# Fitting an antibody to a CBM20 domain-containing protein

The starting design is an antibody Fv whose heavy and light chains both rest against its target, a CBM20 domain-containing protein from Opitutae.

Starting design: VH: QVQLVQSGAEVKKPGASVKVSCKASGYTSTSLHINWVRQAPGQGLEWMGWILLFIGIINYAQKVQGRVTMTADTSTSTAYMDLRSLRSDDTAVYYCARQDYTRNSQFLSVWGQGTTVTVSS VL: DIVMTQTPLSLSVTPGQPASISCKSSQSLVDSGGANNLYWYLQKPGQPPQLLIYKASTRASGVPDRFSGSGSGTDFTLKISRVEAEDVGIYYCMQFQDNPATFGQGTKVEIK

Target: MKKTTKTTKSKALTPANKTKKAAAAPASKPRKTTPAVKKTTPAPVVTKITAQIDVGFGNTLYLRGEAPGLNWEHGVPMDCVADDQWTFTLPESVGPVIFKFLLNDEVWCAGDDFTLAPGSSGTFKPEF

Modelled complex:
Amino acid sequence: MKKTTKTTKSKALTPANKTKKAAAAPASKPRKTTPAVKKTTPAPVVTKITAQIDVGFGNTLYLRGEAPGLNWEHGVPMDCVADDQWTFTLPESVGPVIFKFLLNDEVWCAGDDFTLAPGSSGTFKPEF
Amino acid sequence: QVQLVQSGAEVKKPGASVKVSCKASGYTSTSLHINWVRQAPGQGLEWMGWILLFIGIINYAQKVQGRVTMTADTSTSTAYMDLRSLRSDDTAVYYCARQDYTRNSQFLSVWGQGTTVTVSS
Amino acid sequence: DIVMTQTPLSLSVTPGQPASISCKSSQSLVDSGGANNLYWYLQKPGQPPQLLIYKASTRASGVPDRFSGSGSGTDFTLKISRVEAEDVGIYYCMQFQDNPATFGQGTKVEIK
């Protein structure tokens, strides 16, 4: 079968078994606190970003952007949930989410910034 | 300093194939994005596609899709472009060029010296 | 594909005189951050192209001040304030927002 390719999926014949480097989440230690008044709070507004792309074995899709938990200087690894599916749930966000996808935090996807409204989930098909 | 050094000139007959090499040196990135661009005599520049050398992702221009194969040898940091079923209008200088990035922009930062391919009967 | 149209296709310039090259794109090259993703290349005789202007208006390293780029959206201009003999060659505008990369037809600059 002929494949028409803008981006050729890589299935390595001998996959480099690169352990995914999950960036360690910032460890937060409990602080010495006074007893807090108990409050019932609504569930936080969250944003879930899904990317549909197969980037090949041993590679990791990253996000950079403007949102809580994102920045433009260092990428945050996405979670691989299927061969062609990557997800990331942002911490609470009160503004628009602006972001780009990167391969291995080195190669920027093509095109302009992606955006997502707070509290929305979105599925994207980035191209490189 | 990144440098791209290409293989030498080729003379081919119609229907043959040509394989042009592009060896990269002097880079510090773990990824290398190599584009192929050709220029027919007296004509402008035509993008043919690219390969991400160490990742193996490839994008071909529609005009050449089905006739071109881009490959890489990661151990020698060399990209290859193999063009099959050559026609006289494939006569051109073939360049490799390194793609570079900012967040929303891509450009060809470093070019090889070019490889002249002449297709004549 | 984004079509890039250059005018003129050829310039014959007396040394020391200005030159101006127009590039028009078939769709906007401005991104959400306001940057114009248009590049200029110079191909000197017998040489590969080399980057001259980055993002419409920023000179690449080592490019003399006599070169300037301007424009936004779909209309861009390269100016050479005083053409010198070493400026001879073919000038190309290029976009690479998405695949495929596309180039203008080229503008040949000669000294008369």

Binder residues carry H: or L: for their chain, and target residues have no prefix. Numbering is sequential along each chain rather than by an antibody scheme. All structures and outcomes here come from computation, not experiment.

The heavy chain supplies most of the packing: H:Trp50 meets Phe128, H:Leu52 meets Val107, H:Ile55 lies against Asn59 and Leu103, and H:Tyr101 covers Val107 and Trp108. H:Arg103 touches Trp72, Lys100 and Trp108 and forms a salt bridge with Asp113. H:Thr30 and H:Ser31 hydrogen-bond to Glu106, while H:Asn104 and L:Ser32 bond to Asp112 and Asp113. L:Asp31 sits near the like-charged Asp112.

Each design is made from, and compared with, the best so far, called the template.

## Design 1

Do aspartate in place of H:Leu52 and threonine in place of H:Ile55 leave predicted binding intact?

No, they severely impair it in the model. The original side chains cover Val107, Asn59 and Leu103, whereas the variant cannot be placed reliably. Small polar groups probably suit this largely hydrophobic patch poorly, though either edit could be responsible.

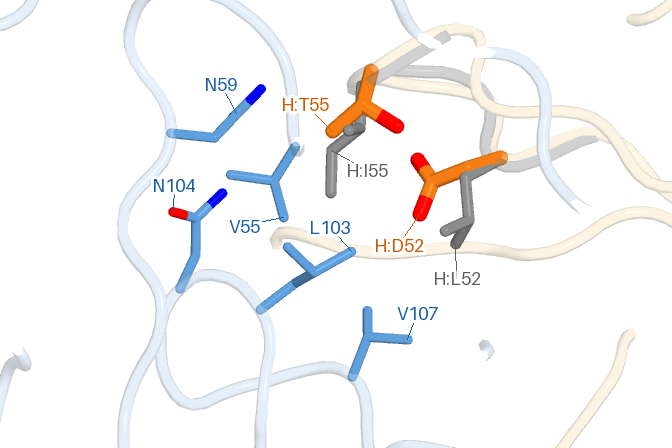
H:Asp52 and H:Thr55 (orange) overlie the old side chains (gray) in the earlier pose, with target Asn59, Leu103 and Val107 in blue. These views use one predicted model apiece and draw its polar contacts as dashes; the discussion ignores those that don't recur across predictions.

## Design 2

Rank threonine in place of H:Leu52, plus aspartate in place of H:Asn104, against the template: which is predicted to bind more strongly?

The template is predicted to, by far, and the variant has no dependable pose. Threonine may cover Val107 less well than leucine. Aspartate also puts a negative charge where asparagine bonds to Asp112 and Asp113, which plausibly brings repulsion.

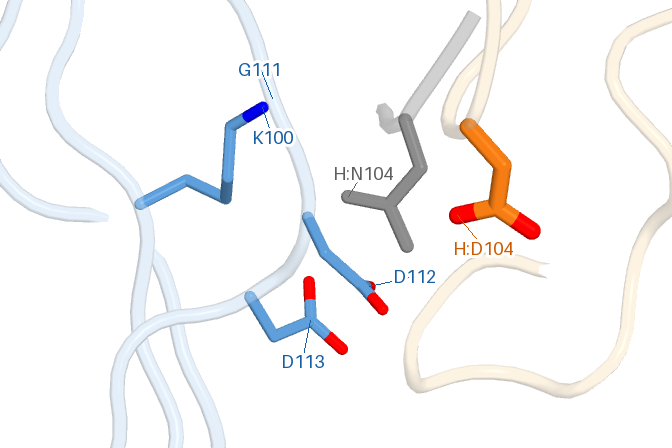
Aspartate in place of H:Asn104 is laid onto the earlier pose, with Asp112 and Asp113.

## Design 3

Suppose glutamate stands in place of H:Tyr101 and arginine in place of H:Gln106. Is this a poorer binder?

No, it is a better one in the prediction, and it becomes the template. H:Glu101 gives up tyrosine's contact with Val107 but still lies against Trp108 and adds a hydrogen bond to its backbone. H:Arg106 touches Ala110, as glutamine does.

The pose shifts, bringing H:Ile57 onto Leu103, while H:Asn104 leaves Asp112 and H:Ser31 loses its backbone bond to Glu106. The gains apparently outweigh the losses, but neither edit can be credited alone.

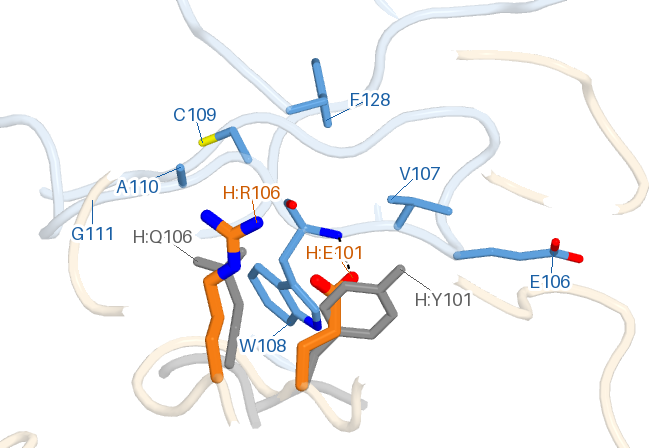
Glutamate in place of H:Tyr101 and arginine in place of H:Gln106 appear with Val107, Trp108 and Ala110.

## Design 4

Is glutamine in place of H:Arg103, with proline in place of L:Asp98, something you would regret ordering?

Not really; predicted binding is about the same, and the template stays. Glutamine keeps arginine's contacts with Trp72 and Trp108 and the backbone bond to Lys100, and a hydrogen bond replaces the salt bridge to Asp113. This suggests that the charge is dispensable. Proline loses aspartate's faint contact with Gly111, which L:Gln97 now engages more fully.

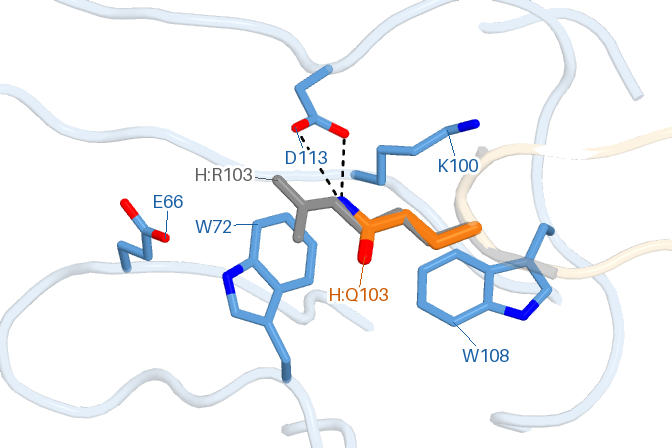
Glutamine in place of H:Arg103 appears with Trp72, Lys100, Trp108 and Asp113.

## Design 5

How do threonine in place of H:Arg103 and glycine in place of L:Asn99 look for binding?

Very poor; modelled binding deteriorates sharply, and no trustworthy pose emerges. Threonine may be too short to span the tryptophans and Asp113 as arginine and glutamine do. Glycine also removes the side chain that bonds to the backbone of Phe128, so the cause is unresolved.

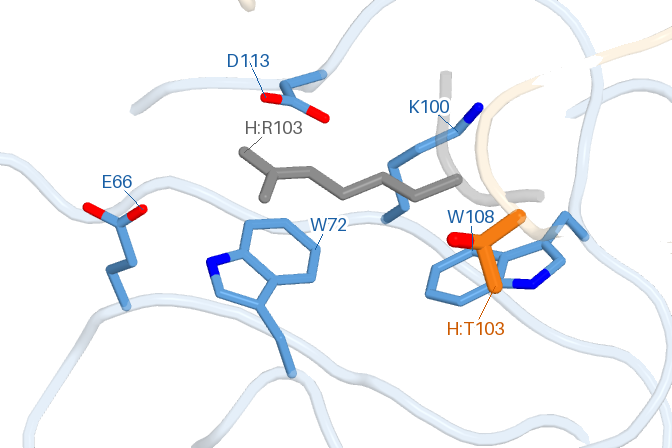
Threonine in place of H:Arg103 is laid onto the earlier pose, with Trp72, Trp108 and Asp113.

## Design 6

Would leucine in place of H:Phe54 and asparagine in place of L:Gly33 be a step backward?

No, they are a predicted step forward, and both join the template. L:Asn33 hydrogen-bonds to Asp113, where glycine makes no stable contact. Neither residue at H:54 engages the target steadily. As the pose shifts, H:Ile57 leaves Leu103 and H:Glu101 loses its bond to Trp108. A neutral donor beside an acid is a plausible benefit, though asparagine is not tested alone.

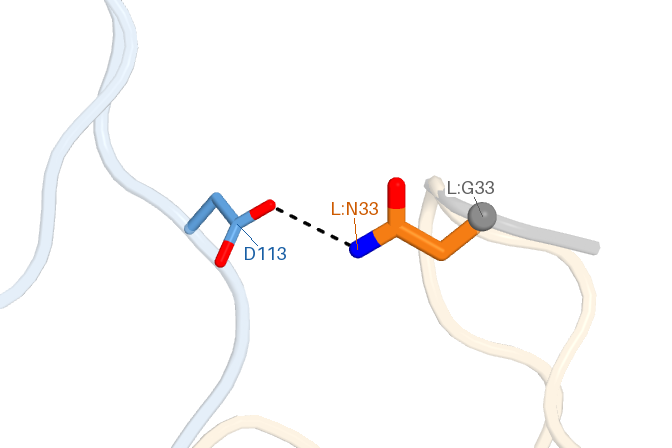
Asparagine in place of L:Gly33 appears with Asp113.

## Design 7

Does binding survive threonine in place of H:Ser31, alanine in place of H:Gln99 and asparagine in place of L:Ser32?

It is predicted to suffer badly. In the template, H:Ser31 bonds to Glu106, L:Ser32 bonds to Asp112, and H:Gln99 has no lasting target contact. The variant's placement is too uncertain for contacts to explain the loss.

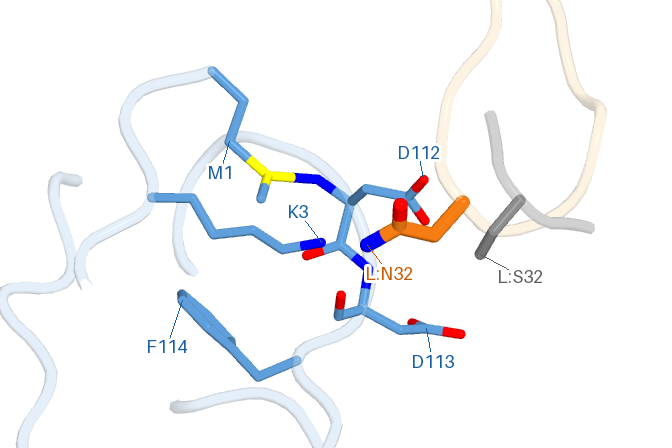
Asparagine in place of L:Ser32 is laid onto the earlier pose, with Asp112 and Asp113.

## Design 8

Which is expected to bind more strongly, the template or a design with threonine in place of H:Ser31, valine in place of H:Ile34 and aspartate in place of H:Thr102?

The template is computed to be the stronger. Threonine keeps serine's bond to Glu106, H:34 still lacks a steady target contact, and H:102 still only grazes Trp108. The differences lie elsewhere in a shifted pose: H:Thr30, L:Asn33 and L:Asn99 lose hydrogen bonds, while H:Asn104 and L:Ser32 gain some. The edited residues' own contacts do not explain the decline.

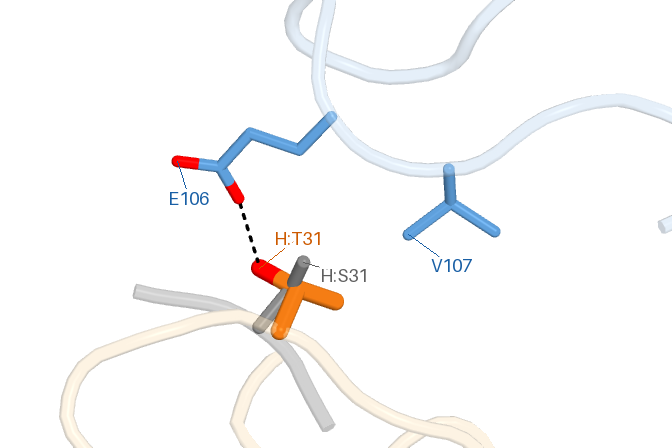
Threonine in place of H:Ser31 appears with Glu106 and Val107.

## Design 9

Suppose the binder has threonine in place of H:Ser31, serine in place of H:Asn104 and leucine in place of L:Val30. Does it become poorer?

No, predicted binding improves, and all three edits carry forward. H:Thr31 keeps the Glu106 bond and now also rests against Val107, plausibly through its extra methyl group. The other two positions make no stable target contact before or after.

In the shifted pose, H:Trp50 bonds to the Phe128 backbone and H:Ile57 returns to Leu103, while H:Thr30 releases Glu106. The same threonine occurs in designs 7 and 8, so any benefit seems to depend on the accompanying edits.

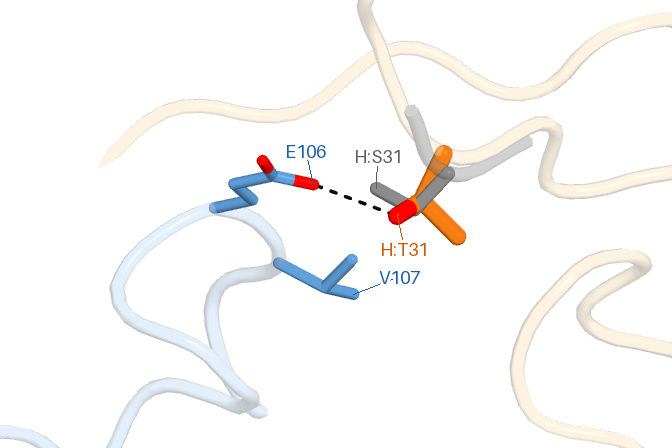
Threonine in place of H:Ser31 appears with Glu106 and Val107, the old binder laid onto the new pose.

## Design 10

Would you regret ordering aspartate in place of H:Thr102 with asparagine in place of L:Ser32?

Probably; computed binding gets worse. Aspartate, like threonine, only brushes Trp108. L:Asn32 keeps the backbone bond to Asp112 but trades serine's side-chain bond for packing there and a bond to the Asp113 backbone.

The shifted pose restores the H:Glu101 bond to Trp108 and separates L:Asp31 from Asp112, yet takes H:Ile57 off Leu103. That packing, or serine's bond, may matter more than the gains.

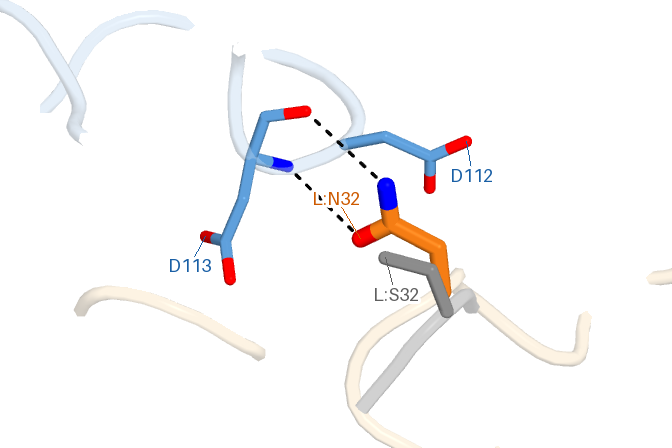
Asparagine in place of L:Ser32 appears with Asp112 and Asp113 in the new pose.

## Design 11

How does binding look with lysine in place of H:Ile57 and serine in place of L:Asp31?

Poor; it is predicted to deteriorate. Isoleucine nestles against Leu13, Val55 and Leu103, whereas lysine merely skims Phe128. The pose shifts, and H:His33 gains Phe128, but H:Trp50 loses its bond there, H:Leu52 leaves Val107 and H:Arg106 leaves Ala110. Serine removes the like charge beside Asp112, but any relief appears outweighed by lost packing.

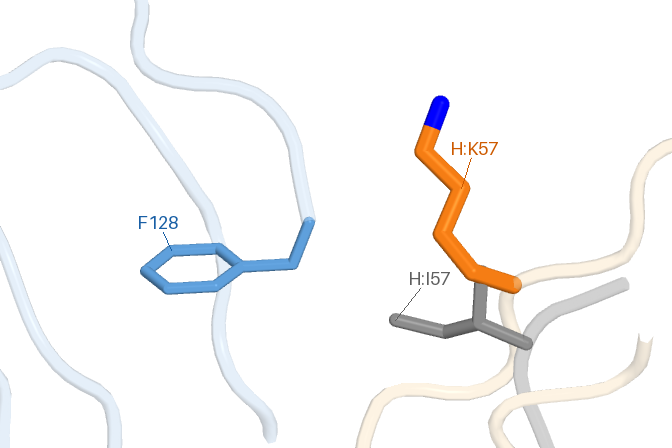
Lysine in place of H:Ile57 appears with Phe128 in the new pose.

## Design 12

Is lysine in place of H:Ile57, with asparagine in place of L:Ser32, a step backward?

Yes, modelled binding worsens. The binder adopts a different pose, in which lysine forms a salt bridge with Glu127 and L:Asn32 makes the same trade as in design 10. The salt bridge may be poor compensation for isoleucine's hydrophobic contacts, although asparagine could share the blame.

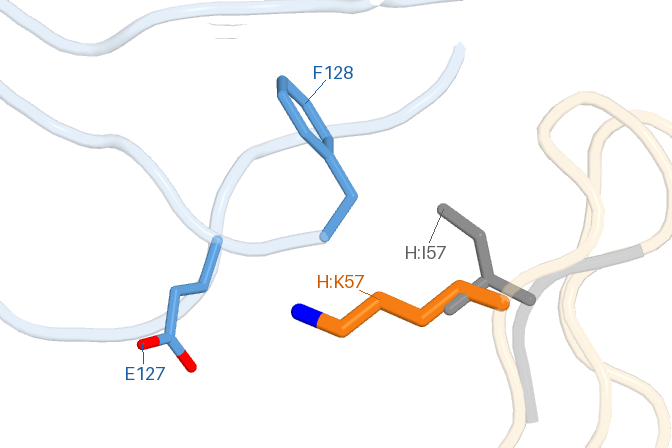
Lysine in place of H:Ile57 appears with Glu127 and Phe128 in the new pose.

## Design 13

Do arginines in place of H:Leu52 and H:Ile57 leave binding intact?

No, they are expected to impair it greatly. The binder sits differently: H:Arg52 keeps Val107 and adds Phe128, while H:Arg57 meets target Ile53 instead of Leu13, Val55 and Leu103. Long charged side chains probably fit this nonpolar surface badly.

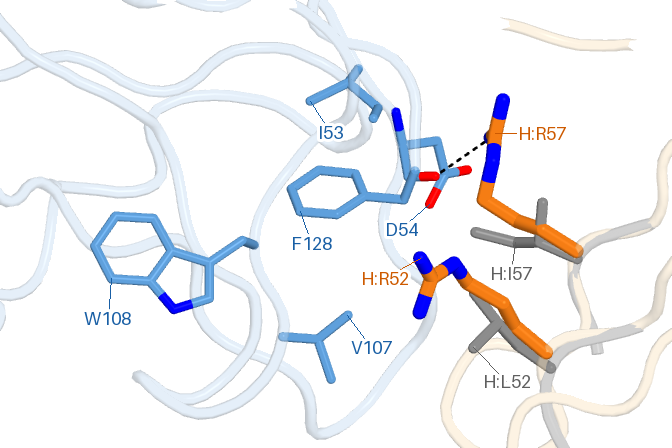
Arginines in place of H:Leu52 and H:Ile57 appear with target Ile53, Val107 and Phe128 in the new pose.

## Design 14

Rank valine in place of H:Glu101, plus histidine in place of H:Arg103, against the template: which is modelled to bind more strongly?

The template has the stronger predicted binding. Its glutamate now lies against both Val107 and Trp108, which the shorter valine hardly reaches in a shifted pose. Histidine keeps the tryptophan contacts and the backbone bond to Lys100, and meets Asp113 through packing and a hydrogen bond instead of a salt bridge. Since design 4 tolerates losing that bridge, thinner packing at H:101 is a plausible, though unproven, cause.

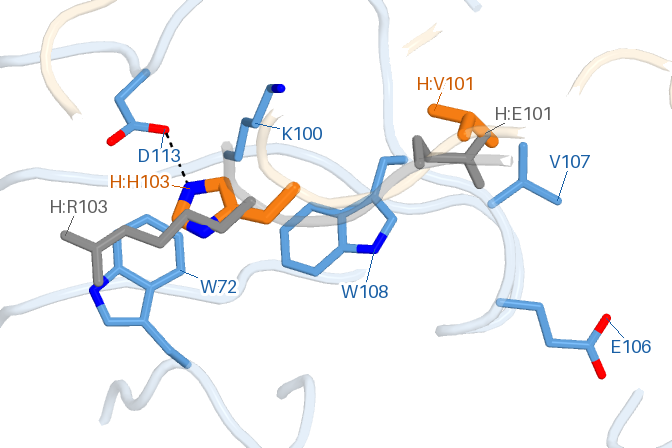
Valine in place of H:Glu101 and histidine in place of H:Arg103 appear with Trp72, Val107, Trp108 and Asp113.

## What this target wants

Design 9 is the best overall, with far better predicted binding than the start and a moderately confident interface. It carries H:Thr31, H:Leu54, H:Glu101, H:Ser104, H:Arg106, L:Leu30 and L:Asn33.

Final design: VH: QVQLVQSGAEVKKPGASVKVSCKASGYTSTTLHINWVRQAPGQGLEWMGWILLLIGIINYAQKVQGRVTMTADTSTSTAYMDLRSLRSDDTAVYYCARQDETRSSRFLSVWGQGTTVTVSS VL: DIVMTQTPLSLSVTPGQPASISCKSSQSLLDSNGANNLYWYLQKPGQPPQLLIYKASTRASGVPDRFSGSGSGTDFTLKISRVEAEDVGIYYCMQFQDNPATFGQGTKVEIK

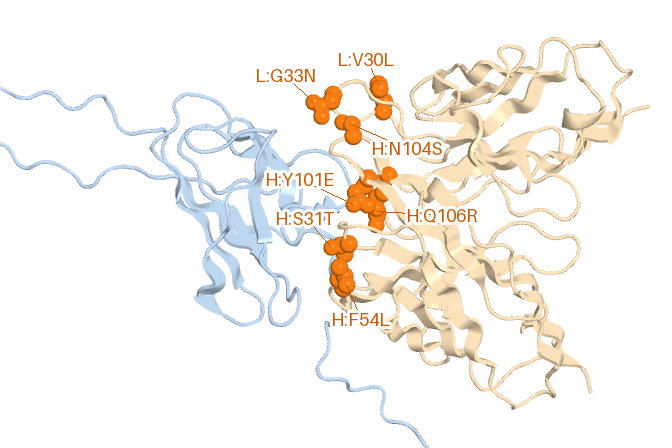
The final complex shows the target in pale blue, the binder in pale orange and the side chains changed from the start as orange spheres.

The predictions favor hydrophobic side chains in the second heavy-chain loop: H:Trp50 on Leu13 and Phe128, H:Leu52 on Val107, H:Ile55 on Asn59, and H:Ile57 on Leu13, Val55 and Leu103. In the third loop they favor reach, with glutamate at H:101 along Val107 and Trp108, arginine or glutamine at H:103 spanning Trp72, Trp108 and Asp113, and H:Arg106 against Ala110.

At the target's acids they favor small neutral donors: H:Thr31 for Glu106, L:Ser32 for Asp112 and L:Asn33 for Asp113. L:Gln97 and L:Asn99 hold the backbone at Gly111 and Phe128.

Because the edits come in groups, the cautions are inferences. The predictions disfavor polar or charged replacements at H:52, H:55 and H:57, short branched residues at H:101 and H:103, aspartate at H:102 or H:104, asparagine at L:32 and glycine at L:99.